# Side-chain swaps in a nanobody against an ASCH domain-containing protein

The target is an ASCH domain-containing protein from Eubacteriales.

Target sequence: MVKLVFYLLYCCAAIKSCGLSGILFKAMDQVEKFVKDSGLTISAYNVCFYDRNGTDEILDNILCGKKRANTGLFSLFEAQMQLLPRTGDYTVVLDSDMQPRCITRTTKVEVVPFEDVTADCAAAEGDGTLAAWKKAHRKAFAAACEKIGRNFDESMKCVCEYFDVVYRADGQ

Starting nanobody, numbered sequentially along the chain: QLQLVESGGGLVQAGGSLRLSCTASGSPAKMGWFRQGPGKEREFVAYIIIPEDQAYYADSVKGRFTISRDNAKNTLYLQMNSLKSEDTAVYYCAARDFFVGRDKVWGKGTRVTVSS

Predicted structure:
Amino acid sequence: MVKLVFYLLYCCAAIKSCGLSGILFKAMDQVEKFVKDSGLTISAYNVCFYDRNGTDEILDNILCGKKRANTGLFSLFEAQMQLLPRTGDYTVVLDSDMQPRCITRTTKVEVVPFEDVTADCAAAEGDGTLAAWKKAHRKAFAAACEKIGRNFDESMKCVCEYFDVVYRADGQ
Amino acid sequence: QLQLVESGGGLVQAGGSLRLSCTASGSPAKMGWFRQGPGKEREFVAYIIIPEDQAYYADSVKGRFTISRDNAKNTLYLQMNSLKSEDTAVYYCAARDFFVGRDKVWGKGTRVTVSS
């Protein structure tokens, strides 16, 4: 169950006059309200949604504790000029209707070659066995590398991010 | 509308130095440099997060290249020292707003040739 994660950094002062698409613009107003309602003292946070297909299954796994990690490809972070996740980062997770459903806090980040990803990481992602995890991620990372003009190989660094849910919809 | 114009490329001997410039017409959240050598894939070189100016580098250039910015001129620089023949490439400036899903904006590129 591998999905590419799209992160938005929302730093902000911000401001309703961001050049967002209509859908993302509307979602950001709701995200700001969600963060306020959480009562968390956070000055900066990420906004995350998964590939539209299967988004609610992934979110359900996060909410029930089955999914407590996410693994991305280091070269993809570089290609997108995107910060690596850091311990203490907050992320607002959106559902398939672009509604905020939870806030997570990053608890640990590991950078290891794909070939060295552990069974513990695969289990924390909710993917079951390491073999199943590797089969699915090999396919997904090869496709992502192709789009950025690279060839995937097993020695490429992965970014393994572990997290906890710290706030949920309906006042959790 | 964000536009990027690079300059400063040229021919330089191995061990030499060169500084690239990239002037932006808008207010990006991130700016960076990528490069593509002959017959190679385009690769990340360095980027900076605005306004904090926190810099990040590819391993192959750490300690030799320095990315910096002049906010008053809205200009990004790449100072390249101790140049090697494998640094020969077209160097592209890139910029991005706050949202990762939005496409990067690219400059046209500036050629750097390092002769041995």

All structures and binding effects here come from computation rather than measurement.

1. The first mutant carries Q54R in the binder's CDR2 loop, where Gln54 has no steady contact with the target. Compared with the running best, here the starting design, it shows a predicted loss of affinity and is dropped. No reliable bound structure emerges, so contacts cannot explain the loss.

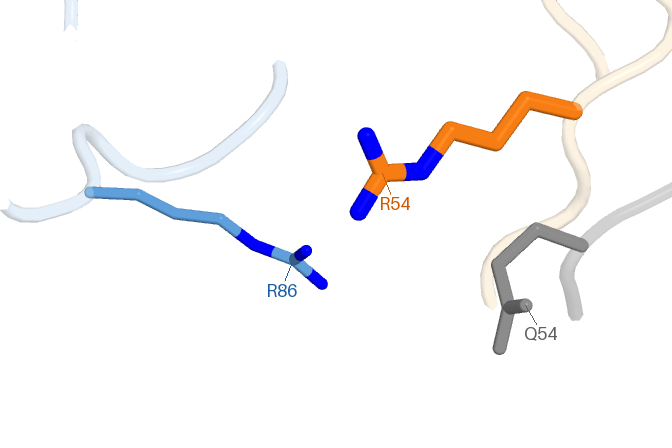
Q54R is shown with target Arg86, with the old side chain in gray, the new one in orange and the target in blue. These views use one predicted model apiece and draw its polar contacts as dashes; a bond that most other predictions lack is treated as absent in the text.

2. E52R reverses the charge of binder Glu52, another CDR2 residue without a steady partner. The swap is predicted to strongly disfavor binding, and the running best stands. The model cannot place this mutant with confidence, and since Glu52 has no lasting contact to lose, the cause is unclear.

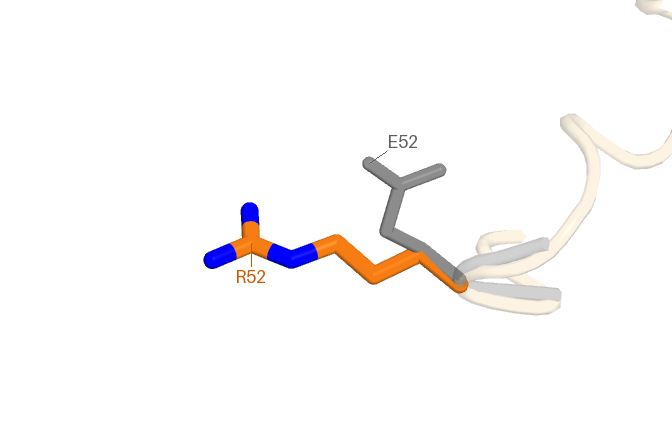
E52R is laid onto the earlier design's pose, with no target residue near enough to draw.

3. This mutant pairs Q54R with V100F in CDR3. Binder Gln54 is unengaged, while Val100 grazes target Tyr7, Leu8, Gln80 and Gln82. The model suggests that the pair leaves affinity lower than before, and it is set aside. Its placement is uncertain. Phenylalanine may be too bulky here, but Q54R is unfavorable by itself, so the loss cannot be pinned on V100F.

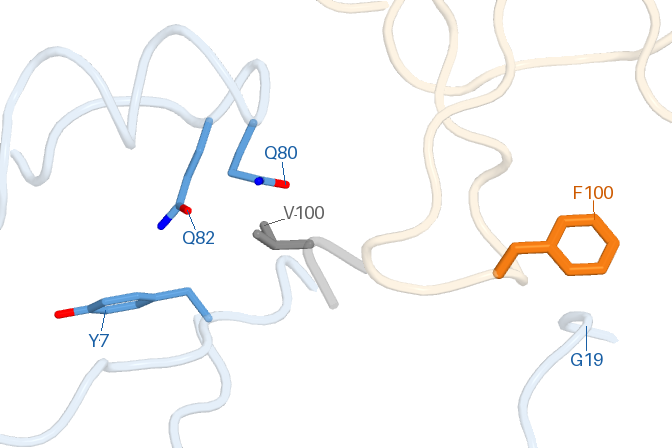
V100F is laid onto the earlier design's pose among target Tyr7, Gly19, Gln80 and Gln82.

4. R96H changes a CDR3 arginine that hydrogen-bonds to target Gln80 and rests against both Gln80 and Met81, where a helix runs into a loop. Relative to the running best, the mutant loses predicted affinity, so Arg96 stays. There is no dependable structure to inspect, but the shorter, stiffer histidine probably cannot reach the same partners.

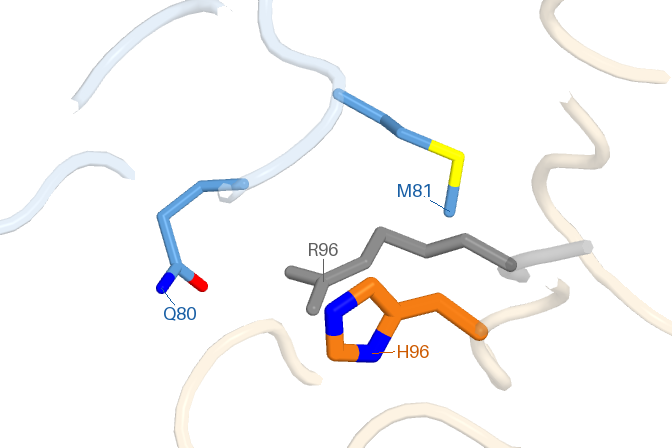
R96H is shown with target Gln80 and Met81.

5. Y56L replaces a binder tyrosine at the edge of CDR2 that lies against Leu83 in the same target loop. The swap is computed to disfavor binding heavily and is discarded. No convincing complex forms in the model. Leucine is still hydrophobic, which suggests that the flat ring or its hydroxyl supplies something that greasiness alone does not.

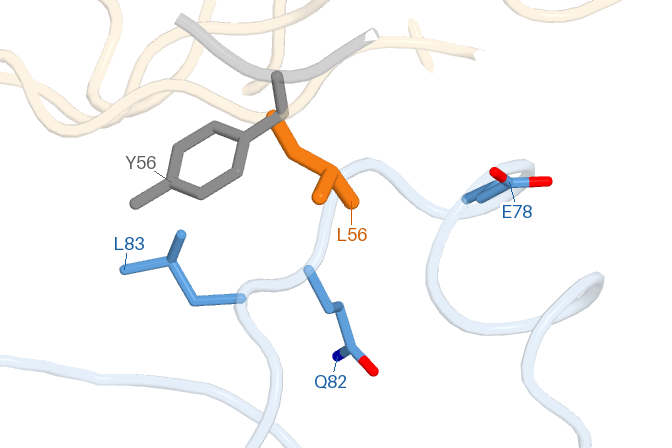
Y56L is shown with target Glu78, Gln82 and Leu83.

6. R96K returns to binder Arg96, the partner of target Gln80 and Met81. The model suggests that affinity stays about where it was, and the running best keeps arginine. Lys96 only brushes those residues, but the binder shifts and its Tyr47 gains a hydrogen bond to the backbone of target Leu83. That bond may offset the loss. Unlike histidine, lysine also preserves a long, positively charged side chain.

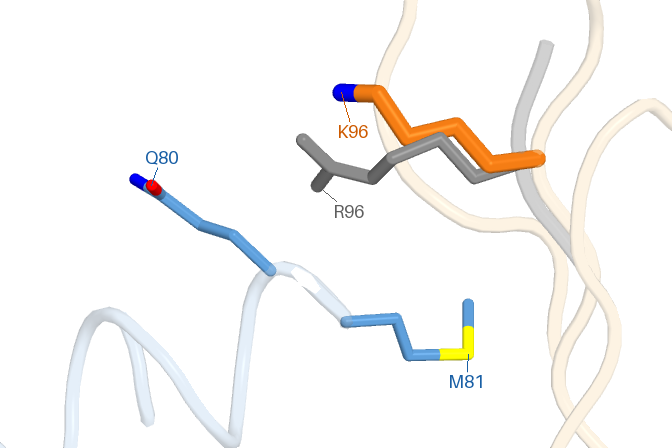
R96K is shown with target Gln80 and Met81, with the old binder laid onto the new pose.

7. A94W and A95W put tryptophans at the base of CDR3, where both alanines lightly touch target Met81. Against the running best, this mutant shows a large predicted loss of affinity, and both alanines stay. The model finds no trustworthy binding arrangement. Crowding of the interface or of the binder's own fold is plausible, though neither swap is tested alone.

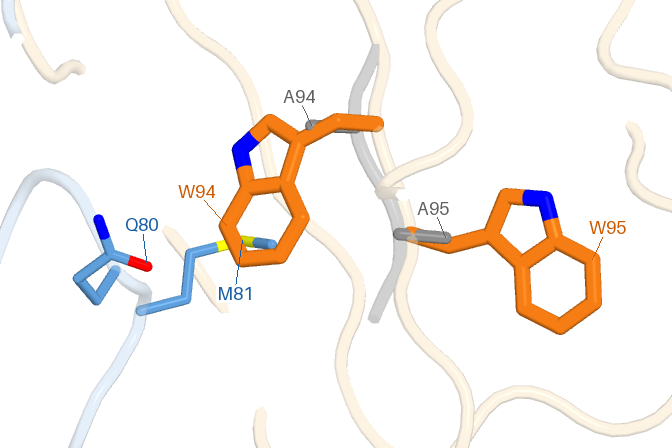
A94W and A95W are laid onto the earlier design's pose beside target Gln80 and Met81.

8. F98M and V100H alter CDR3, where binder Phe98 skims target Leu8 and Leu9, and binder Val100 skims target Tyr7, Leu8, Gln80 and Gln82. Together the swaps are predicted to disfavor binding, and neither is kept. The new contacts are uncertain. Losing an aromatic ring, or bringing a polar one to a largely hydrophobic patch, could each be responsible.

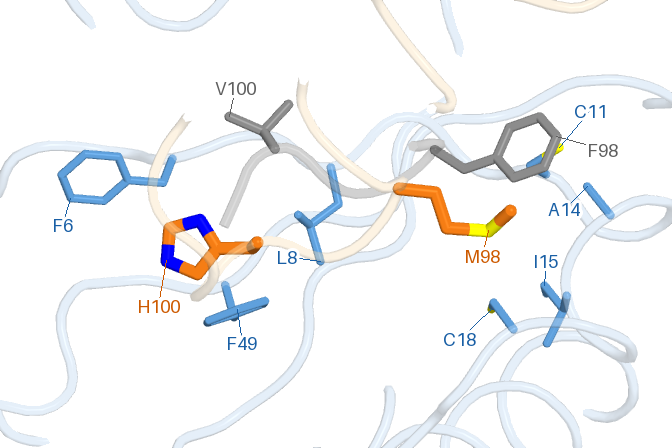
F98M and V100H are shown with target Phe6, Leu8, Cys11, Ala14, Ile15, Cys18 and Phe49.

9. G101A adds a methyl group to a CDR3 glycine that just reaches target Leu8. Modelled affinity is essentially unchanged, so glycine stays. Ala101 makes no lasting contact, suggesting that the original touch contributes little.

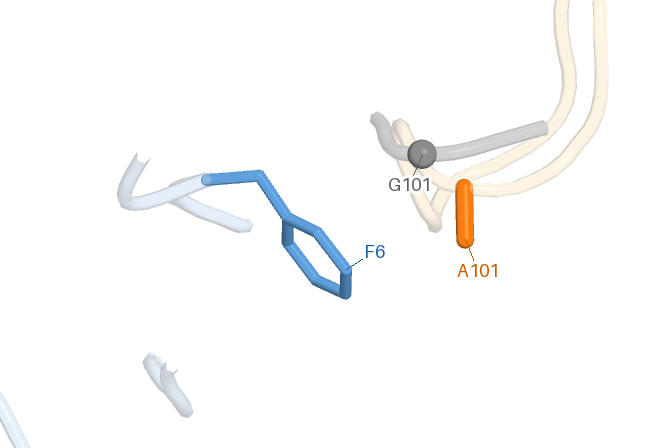
G101A is shown with target Phe6, with the old binder laid onto the new pose.

10. G32N and R96S come together. Binder Gly32 grazes target Met81, while binder Arg96 leans on Met81 and hydrogen-bonds to target Gln80. Compared with the running best, the mutant shows a steep fall in predicted affinity and is dropped. It cannot be placed reliably. Serine probably lacks the reach of arginine or lysine, and asparagine may crowd Met81, but the effects cannot be separated.

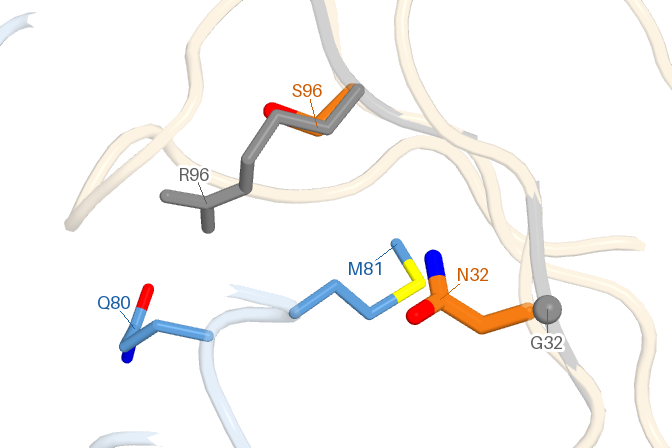
G32N and R96S are laid onto the earlier design's pose near target Gln80 and Met81.

11. K30A trims a CDR1 lysine that presses on target Met81 and hydrogen-bonds to its backbone. The swap is predicted to strongly favor binding, and this mutant becomes the running best. Ala30 hardly reaches Met81, and the binder settles into a new position. Its Tyr47 now lies against target Gln82, and its Tyr56 meets target Leu84 and hydrogen-bonds to that residue's backbone. Meanwhile, binder Glu41 gives up its packing and salt bridge with target Arg150 and its bond to the backbone of target Asn151. The long lysine, despite its own hydrogen bond, probably holds the binder away from a better fit.

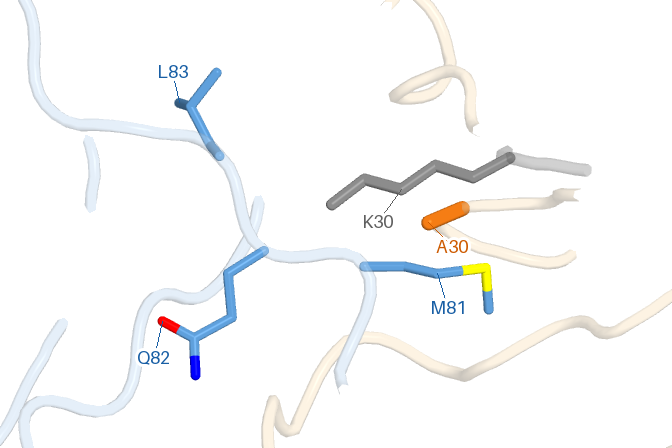
K30A is shown with target Met81, Gln82 and Leu83.

12. With K30A in place, R102T replaces a CDR3 arginine that has no steady target partner. The model suggests that affinity remains about the same, and the swap is not carried forward. Thr102 is equally unengaged, which fits a position outside the interface.

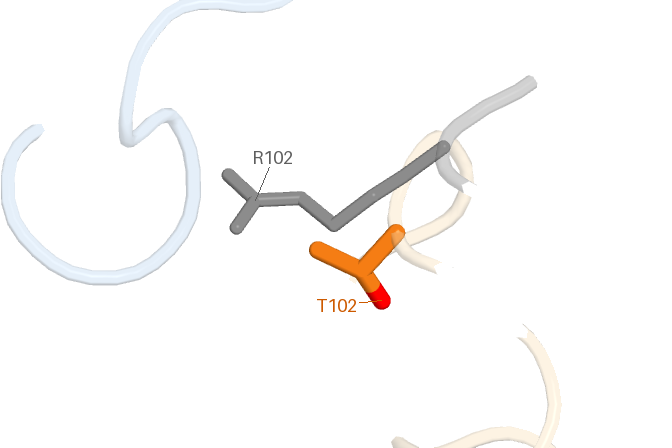
R102T is shown with no target residue close enough to draw.

13. E52R and Q54R are now combined on the K30A background, where binder Glu52 has no steady contact and Gln54 brushes target Leu83 and Arg86. Compared with the running best, the mutant gains predicted affinity and takes its place. Both arginines form salt bridges with Asp89 on a target strand. Binder Arg52 also hydrogen-bonds to target Asn46 and rests on Ala44 and Leu83. Binder Arg54 lies along target Leu83 and Arg86, despite the latter's like charge, and binder Ile49 gains contact with target Gln82. Pairing with Asp89 probably drives the gain. Each swap alone is unfavorable in the starting design, so either the shift from K30A brings Asp89 within reach or the arginines need each other; these mutants do not settle which.

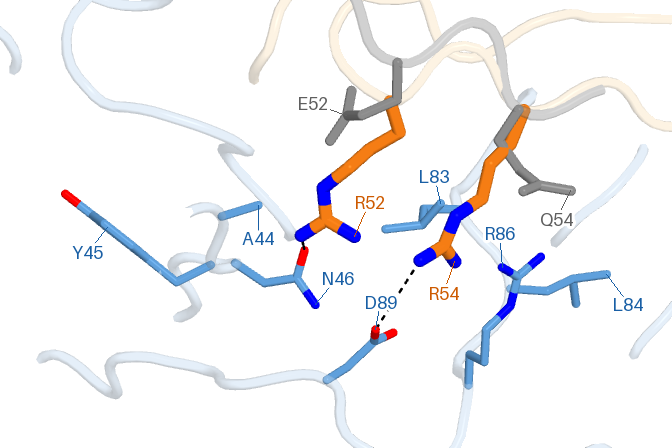
E52R and Q54R are shown with target Ala44, Tyr45, Asn46, Leu83, Leu84, Arg86 and Asp89.

14. A29G removes the methyl group from a CDR1 alanine with no lasting target contact. The swap is expected to disfavor binding, so Ala29 stays. Gly29 just touches target Leu9, while binder Arg52 loses its packing against target Ala44 and Leu83. Glycine may loosen CDR1 and disturb the neighboring loop, although that link is indirect.

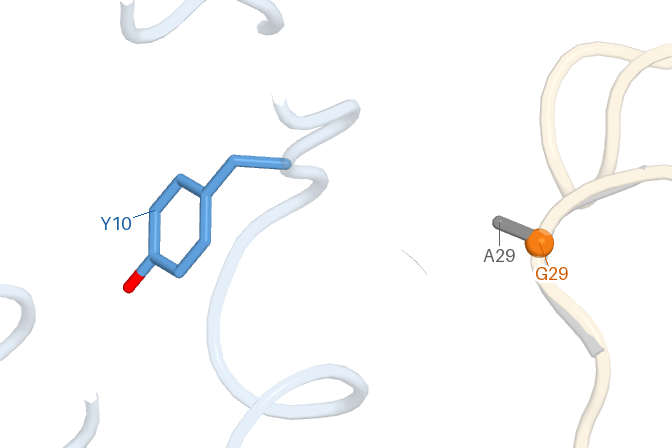
A29G is shown with target Tyr10.

15. This mutant combines Y47H and R54Q. Binder Tyr47, at the start of CDR2, hydrogen-bonds to the backbones of target Phe77 and Gln82 and sits against Glu78, Met81 and Gln82. Binder Arg54 pairs with target Asp89 and lies along Leu83 and Arg86. The model suggests that the swaps leave affinity far lower than before, and neither is kept. His47 retains only the Met81 contact, and Gln54 merely grazes Leu83 and Arg86. Binder Ile49 and Arg52 lose their packing against target Gln82 and Ala44, respectively, and binder Tyr56 loses its bond to the target's Leu84 backbone. The missing hydrogen bonds and salt bridge probably both matter, but each swap's share is unknown.

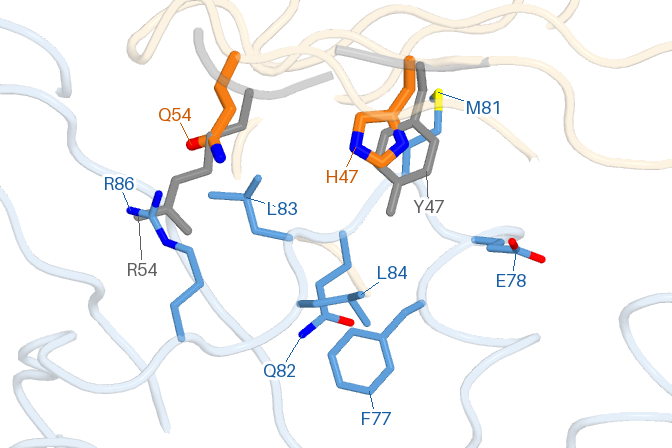
Y47H and R54Q are shown with target Phe77, Glu78, Met81, Gln82, Leu83, Leu84 and Arg86.

The best design overall carries K30A, E52R and Q54R: QLQLVESGGGLVQAGGSLRLSCTASGSPAAMGWFRQGPGKEREFVAYIIIPRDRAYYADSVKGRFTISRDNAKNTLYLQMNSLKSEDTAVYYCAARDFFVGRDKVWGKGTRVTVSS

It is predicted to bind far better than the starting design, with moderate confidence in the modelled interface.

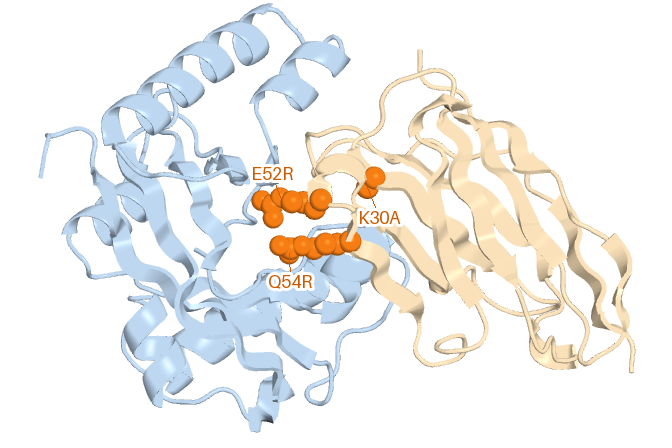
The final complex shows the target in pale blue and the binder in pale orange, with side chains that differ from the start as orange spheres.

The predictions favor a binder that fits closely around the target's helix end and loop from Phe77 to Leu84. Binder Phe34, Tyr47, Ala94, Arg96 and Lys104 surround target Met81, while binder Phe44 meets target Glu78 and binder Ile49 meets target Gln82 and Leu83. Tyrosines suit binder positions 47 and 56, where they combine ring packing with hydrogen bonds to the target backbone. Position 96 favors a long, positive side chain, and position 30 favors alanine over lysine. With that alanine present, arginines at 52 and 54 together reach target Asp89. Hydrophobic binder residues Phe98, Phe99 and Val100 cover a second patch that includes target Tyr7, Leu8, Leu9, Ile15 and Phe49.

The predictions argue against leucine at binder position 56, histidine at 96, glycine at 29, and either CDR2 arginine alone while Lys30 remains. Paired swaps also caution, without isolating a cause, against tryptophans at 94 and 95, asparagine at 32 with serine at 96, replacing Phe98 and Val100, and giving up Tyr47 and Arg54.